# Substitutions in a minibinder against a y4mF family transcriptional regulator

A surface rich in charged and polar groups is hard to grip, because each group that a binder covers must be compensated for the water it loses. This site, on a y4mF family transcriptional regulator from Flavobacteriales, posed that problem. Its helices and loops mixed acidic and basic side chains with exposed backbone and only small nonpolar patches.

The target sequence, possibly a single domain of the protein: MTEKEKALLRFGMNFRKVRKSLGLSQDDVAANSDRLIKATISDTENGKRNIELTTLLDLAKGIGKPPMLLLDYDHNSDITIKDLK

The starting minibinder, 93 residues long: SLPAFMRRLLRKAAAGEDPQAVLRTGYELRRKLHDKRLRFKALRAAGEEVEQEPDDNEDDEDADPPMTEAQLDAMRRLVEAGRGAEFLRSLAQ

Co-folded model of the target and the binder:
């Protein structure tokens, strides 16, 4: 797994964690975002998509939180086989 | 079986949230998604590059078919009538 792939998965896992902690579905995030659809959010959470800065800002809008919250995690955490599900 | 969206509303009511507020918020959410899909469809017809849900999406626990205008209108009428608790109880049975 490349460093890029790990970085995308760490971001996606953290976004999923934050979204679930707020009780929000992926549809909730899509509805409150400007340009996101459910498929994009799902791909992001699974580390399948390298997102642009504007996507990061739109994800933050979708959950109603400052964008910095989406980067507040351990950027060097280990990736396990469970995390790839 | 119930759509995943409806199951989420039932879980919120079971967790103690006000059933009328749960139904109203759920309706507003589904209306927003519907209006966004129509807006994106119009933008694509005008030549804009916007995201589109895949047609052959795999079934997952969160997959819901788009609601029709008729379904949204029915949900709106339930919200306006204040019958959220009655409606959600009927779905739980």
């Amino acid at each position: 797994m490349t460093e890029k792939e790990k970085a995308l998965l760490r971001f996606g896992m953290n976004f999923r964690k934050v979204r679930k902690s707020l009780g929000l579905s992926q549809d909730d995030v899509a509805a409150n975002s400007d340009r996101l659809i459910k498929a994009t959010i799902s791909d992001t959470e699974n580390g399948k998509r390298n997102i642009e800065l504007t996507t990061l800002l739109d994800l933050a809008k979708g959950i109603g939180k400052p964008p910095m919250l989406l980067l507040d995690y351990d950027h060097n955490s280990d990736i396990t086989i469970k995390d790839l599900k | 079986s119930l759509p995943a969206f409806m199951r989420r509303l039932l879980r919120k009511a079971a967790a103690g949230e006000d059933p009328q507020a749960v139904l109203r918020t759920g309706y507003e959410l589904r209306r927003k998604l519907h209006d966004k899909r129509l807006r994106f469809k119009a933008l694509r017809a005008a030549g804009e590059e916007v995201e589109q849900e895949p047609d052959d999406n795999e079934d997952d626990e969160d997959a819901d078919p788009p609601m029709t205008e008729a379904q949204l209108d029915a949900m709106r009428r339930l919200v306006e009538a204040g019958r959220g608790a009655e409606f959600l109880r009927s779905l739980a049975q």

All structures and outcomes came from comparing computer predictions of the interface, and none was measured. Each mutant was made from the current lead, the best design up to that point, and judged against it.

## K32→M

K32, in the binder's second helix, rested against target A31. With methionine there, predicted affinity fell sharply. The model found no reliable pose, suggesting that a long side chain was not enough without lysine's charged tip.

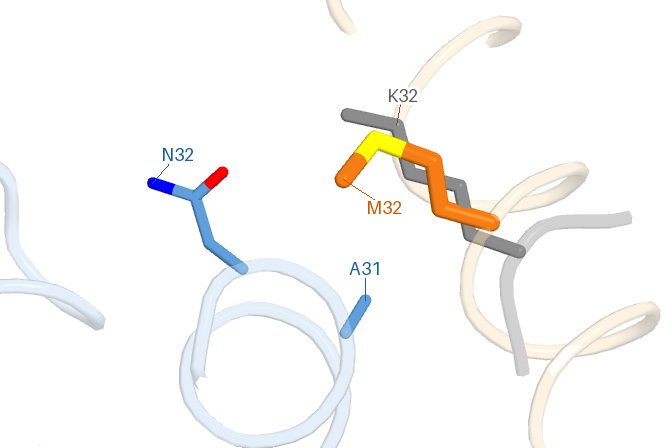
K32→M near target A31 and N32, with the old side chain gray, the new one orange and target residues blue. In every panel, a dashed line is a polar contact in that particular model; the text counts only contacts that most of the models share.

## D60→Y

Binder loop residue D60 formed a salt bridge with target K38. Tyrosine greatly improved predicted binding, and this mutant became the current lead.

The ring lay against target A39 and S42. Binder E61 gained contact with target Q26 and a backbone hydrogen bond to target K38, though it also approached the target's like-charged E45. Binder D64 no longer sat near target D27. Both the new packing and the altered loop contacts may have outweighed the lost salt bridge.

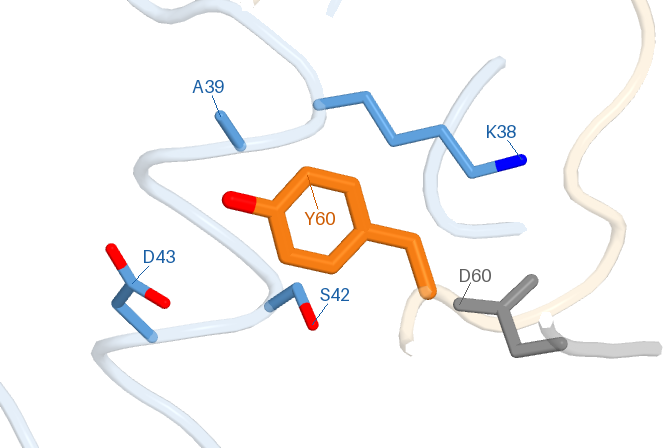
D60→Y with target K38, A39, S42 and D43, the old binder overlaid on the new pose.

## E53→Y

In the binder's loop, E53 touched target I37 and K38 and hydrogen-bonded to the backbone of target K38 and A39. Predicted affinity rose with tyrosine, which was carried forward alongside Y60.

Y53 kept only the I37 contact, while binder E51 gained a hydrogen bond to target T40. Covering isoleucine with a ring may have been worth more than the lost bonds, for which water competes.

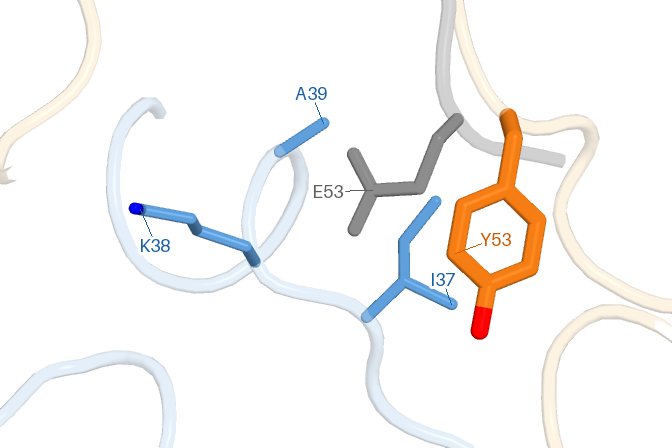
E53→Y beside target I37, K38 and A39.

## K36→M

From the second helix, binder K36 hydrogen-bonded to the backbone of target A30, S33 and L36 and to the S33 side chain, and touched target R35. By the model, the methionine mutant was far less likely to bind. No dependable pose emerged, probably because methionine cannot donate hydrogen bonds to that cluster of oxygens.

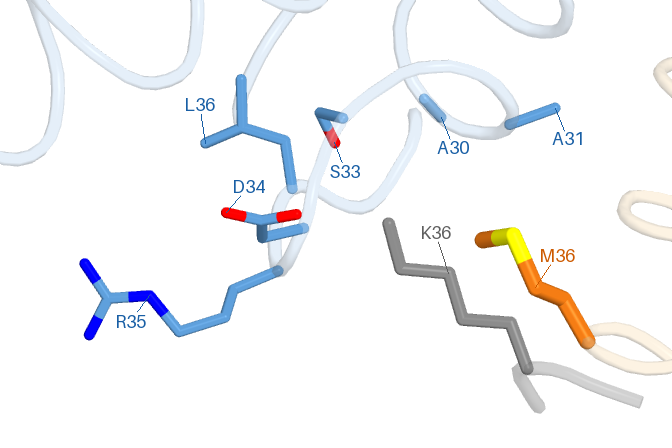
K36→M among target A30, A31, S33, D34, R35 and L36.

## Y53→F

Binder Y53 leaned on target I37. Removing its hydroxyl reduced predicted binding. Phenylalanine still touched I37, so the contacts did not explain the loss, although the hydroxyl may have suited a partly exposed position.

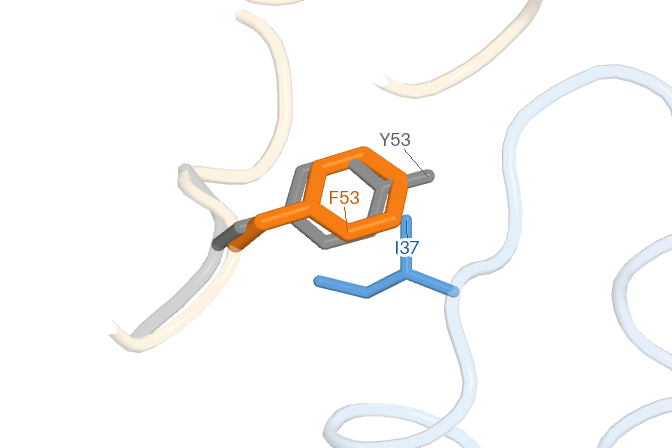
Y53→F next to target I37.

## L33→R

L33, on the binder's second helix, nestled against target D27, A30 and A31. Arginine caused a steep fall in predicted affinity. The complex could not be placed with confidence, and a long, charged side chain probably fitted poorly over the two alanines, despite the aspartate nearby.

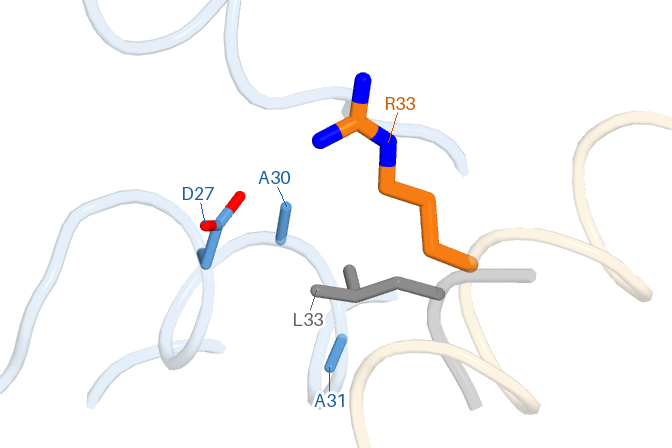
L33→R facing target D27, A30 and A31.

## P54→W

In the current lead, loop residue P54 touched target A39. The tryptophan mutant was less likely to bind, by the model. Its ring found no consistent partner, although binder E61 gained a salt bridge with target K20. Proline's small contact, or its restraint of the loop, may have mattered more.

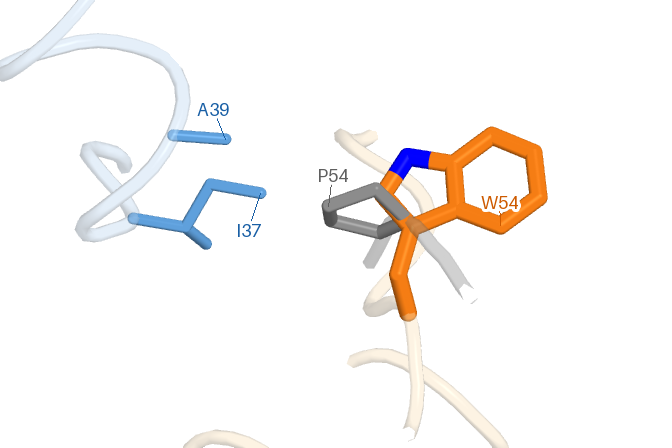
P54→W with target I37 and A39.

## E61→D

Binder E61 made a salt bridge with target R19, touched target Q26 and formed a backbone hydrogen bond to target K38. Shortening it to aspartate reduced predicted binding.

D61 had no stable contact, and binder E51, Y60 and D62 lost their respective links to target T40, S42 and K38. The same charge with one methylene less apparently lacked the necessary reach.

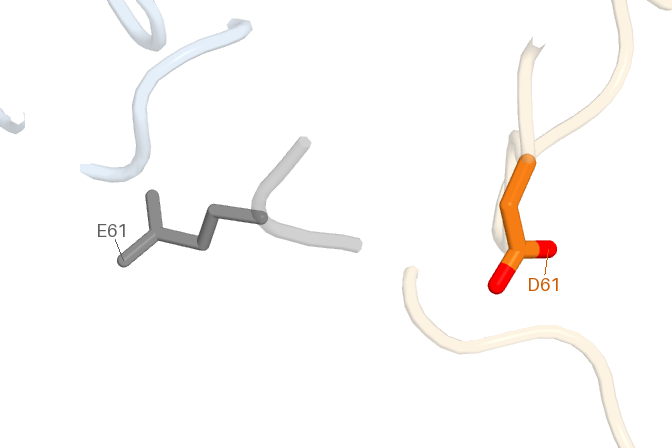
E61→D, with the old binder overlaid on the new pose and no target residue close enough to draw.

## Y53→N

Asparagine replaced the binder tyrosine that covered target I37. Predicted affinity fell a long way. The model settled on no trustworthy pose. Together with the phenylalanine result, this suggested that the position benefited from a large ring and a polar tip combined.

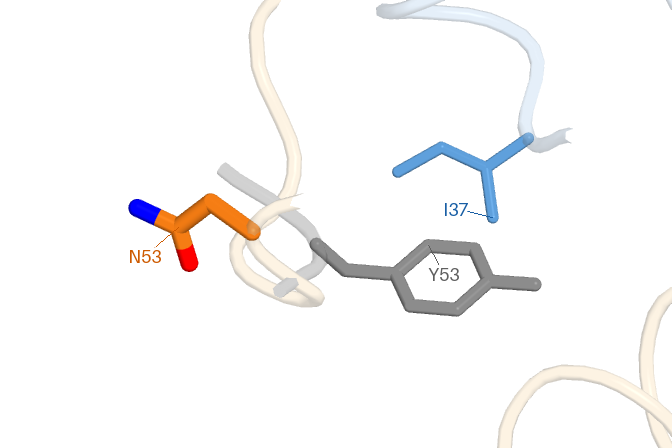
Y53→N near target I37, the mutant overlaid on the earlier design's pose.

## K32→H

Binder K32, lying against target A31, was exchanged for histidine. Predicted binding was greatly reduced. H32 held no steady contact, the pose shifted, and binder L29, P54 and Y60 parted from target D28, A39 and S42, respectively. Shorter and mostly neutral, histidine probably supplied neither lysine's reach nor its charge.

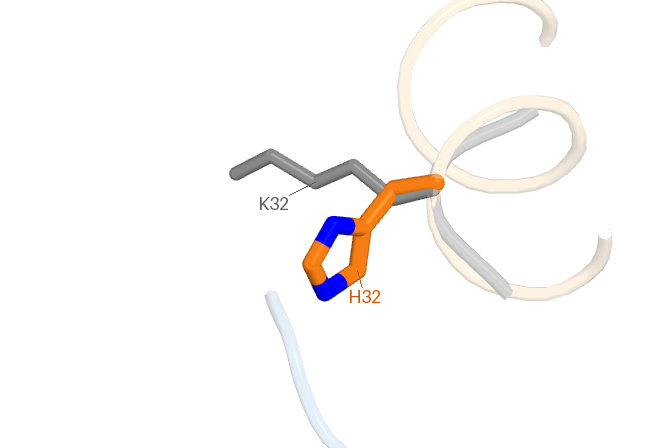
K32→H, with the old binder superimposed on the new pose and no target residue near enough to show.

## L29→E

L29, in the binder's second helix, lay against target D27 and D28. The model made the glutamate mutant much less likely to bind. E29 touched D28 and hydrogen-bonded to its backbone, but also brought two negative charges together. Repulsion probably outweighed the added bond.

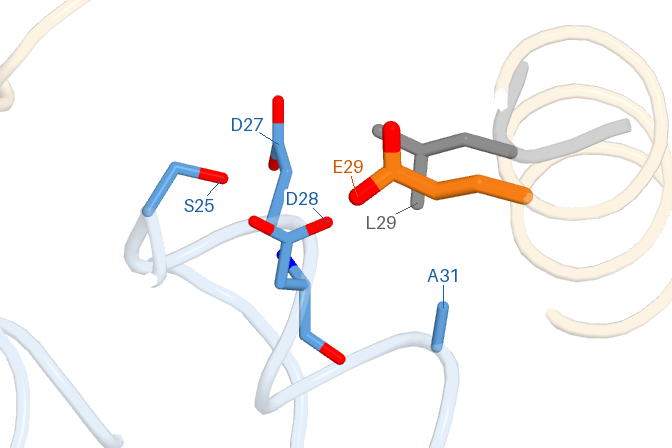
L29→E beside target S25, D27, D28 and A31.

## E61→Q

Glutamine kept the length but removed the charge of binder E61, which engaged target R19, Q26 and K38. Predicted affinity fell. Q61 made no lasting contact, and binder Y60 and D62 lost their respective links to target S42 and K38. Given the aspartate result, this position seemed to need both charge and length.

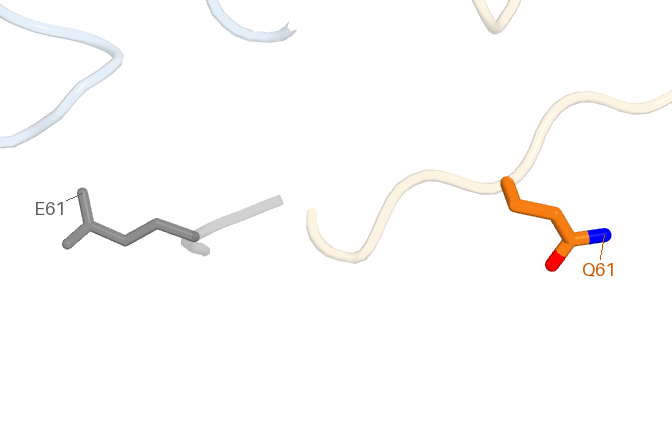
E61→Q, with the old binder laid over the new pose and no target residue within drawing range.

## L33→M

Methionine, also nonpolar, took the place of binder L33 against target D27, A30 and A31. Predicted binding was severely reduced. No reliable arrangement was found, which suggested that leucine's branched shape mattered as well as its hydrophobicity.

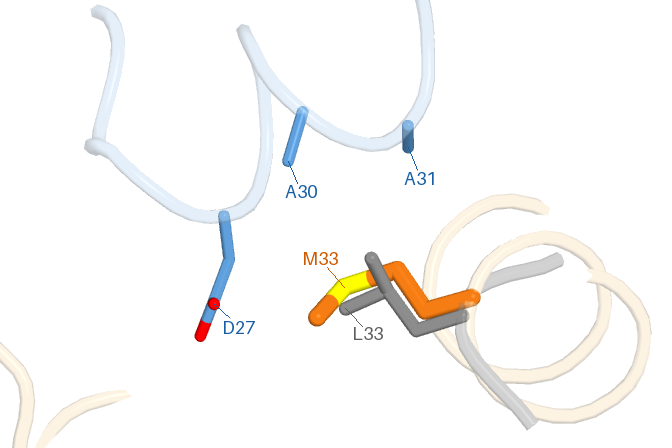
L33→M with target D27, A30 and A31.

## L33→D

The same binder leucine, seated on target D27, A30 and A31, became aspartate. This mutant was far less likely to bind, by the model. Its pose was uncertain too. A carboxylate would probably be costly to bury over alanines, especially beside another acid.

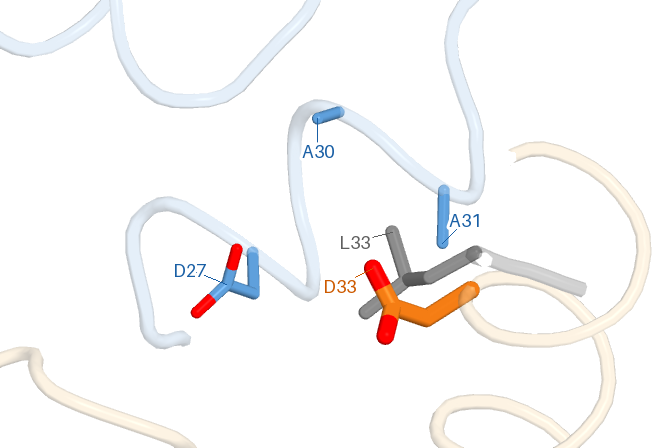
L33→D opposite target D27, A30 and A31.

## L29→Y

Tyrosine was placed where binder L29 met target D27 and D28. Predicted binding was essentially unchanged, and the current lead was retained. Y29 touched target D28, A31 and N32 and hydrogen-bonded to N32, while binder K36 lost contact with target R35. The gains may have been offset by the cost of accommodating the ring.

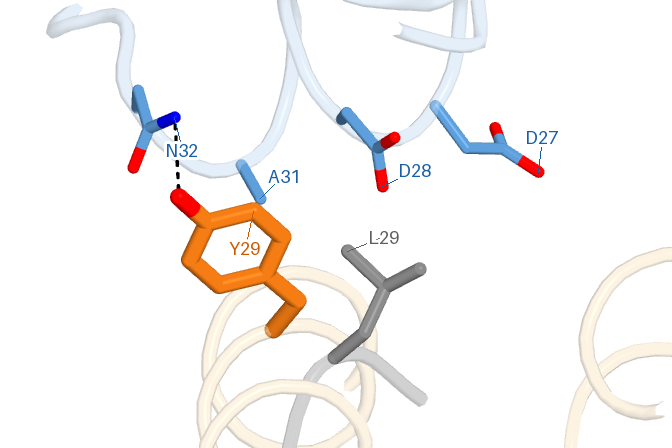
L29→Y among target D27, D28, A31 and N32.

## L29→V

Binder L29, in contact with target D27 and D28, was next shortened to valine. Predicted affinity rose, and V29 joined Y53 and Y60 in the current lead.

Valine rested on target A31 instead of the aspartates, and binder K36 again lost contact with target R35. A compact nonpolar group probably matched the alanine while leaving the acids more open to water.

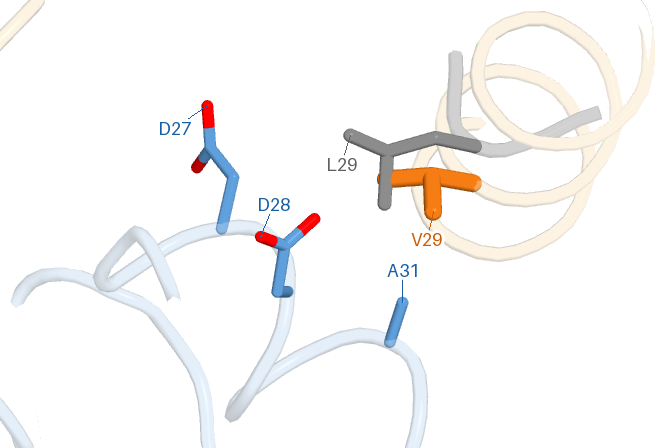
L29→V near target D27, D28 and A31.

## D62→H

Binder loop residue D62 made a backbone hydrogen bond to target K38. Histidine reduced predicted binding. H62 only grazed K38, binder V29 and Y60 lost their respective packing on target A31 and K38, and binder E61 lost its salt bridge to target R19. Although D62 bonded through its backbone, its side chain may have helped shape the loop.

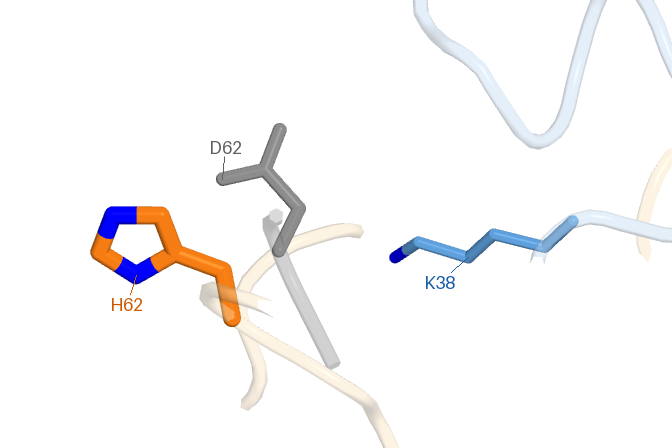
D62→H beside target K38.

## K36→Q

Glutamine replaced binder K36, the hydrogen-bond donor to target A30, S33 and L36. Predicted affinity dropped steeply. No convincing pose remained. Glutamine can donate hydrogen bonds, but its shorter, neutral side chain apparently could not stand in for an ammonium group.

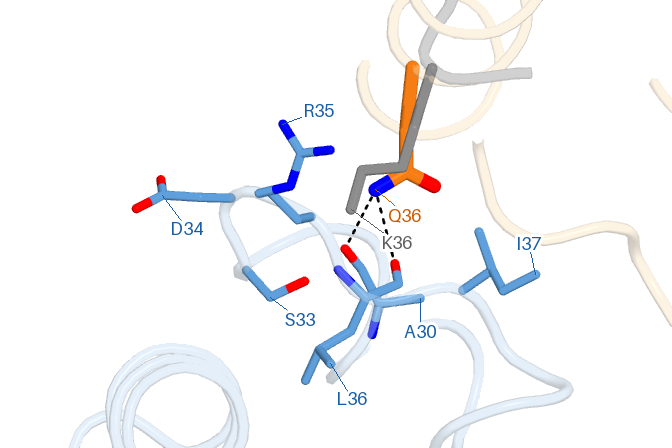
K36→Q with target A30, S33, D34, R35, L36 and I37.

## K32→I

Binder K32, still against target A31, was changed to isoleucine. By the model, binding became much less likely. I32 kept the A31 contact, and binder E61 lost a hydrogen bond to target Q26, which hardly explained so large an effect. Every substitution tried here removed a positive charge, so attraction to the target's nearby acids may have mattered.

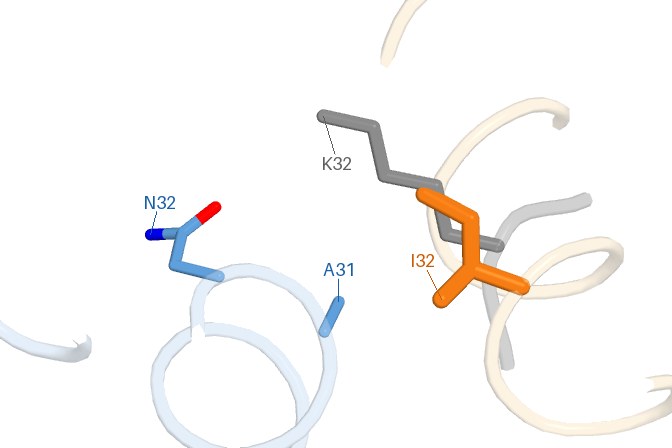
K32→I next to target A31 and N32.

## The final design: L29→V, E53→Y and D60→Y

The best design carried these three substitutions. Its predicted binding was greatly improved over the start, and its interface was modelled with confidence.

Its sequence: SLPAFMRRLLRKAAAGEDPQAVLRTGYEVRRKLHDKRLRFKALRAAGEEVEQYPDDNEDYEDADPPMTEAQLDAMRRLVEAGRGAEFLRSLAQ

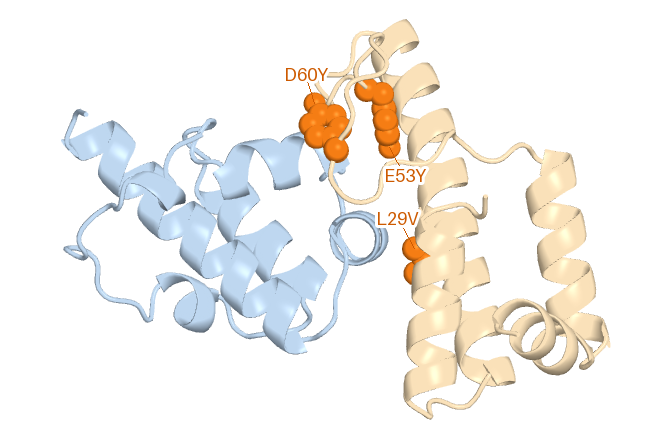
The whole final complex, with the target pale blue, the binder pale orange and the side chains from L29→V, E53→Y and D60→Y as orange spheres.

## What this target wants from a binder

On the binder's second helix, the predictions favored K36 for bonding to the oxygens of target A30, S33 and L36, L33 for covering target A30 and A31, and K32 beside target A31. Every replacement tried at these positions sharply reduced predicted binding. Binder position 29 was more tolerant and did best with a small nonpolar valine.

In the binder's loop, they favored tyrosine at 53 over target I37 and at 60 over target K38, A39 and S42. They also favored a glutamate at 61 long enough to reach target R19, with binder P54 and D62 retained. Binder R8, R30, F40, E49 and E51 made contacts too, but were never varied.

The predictions argued against placing acids near target D27 and D28, removing the charge from binder K32 or K36, and assuming that a similar side chain would serve, whether methionine for L33, phenylalanine for Y53 or aspartate for E61.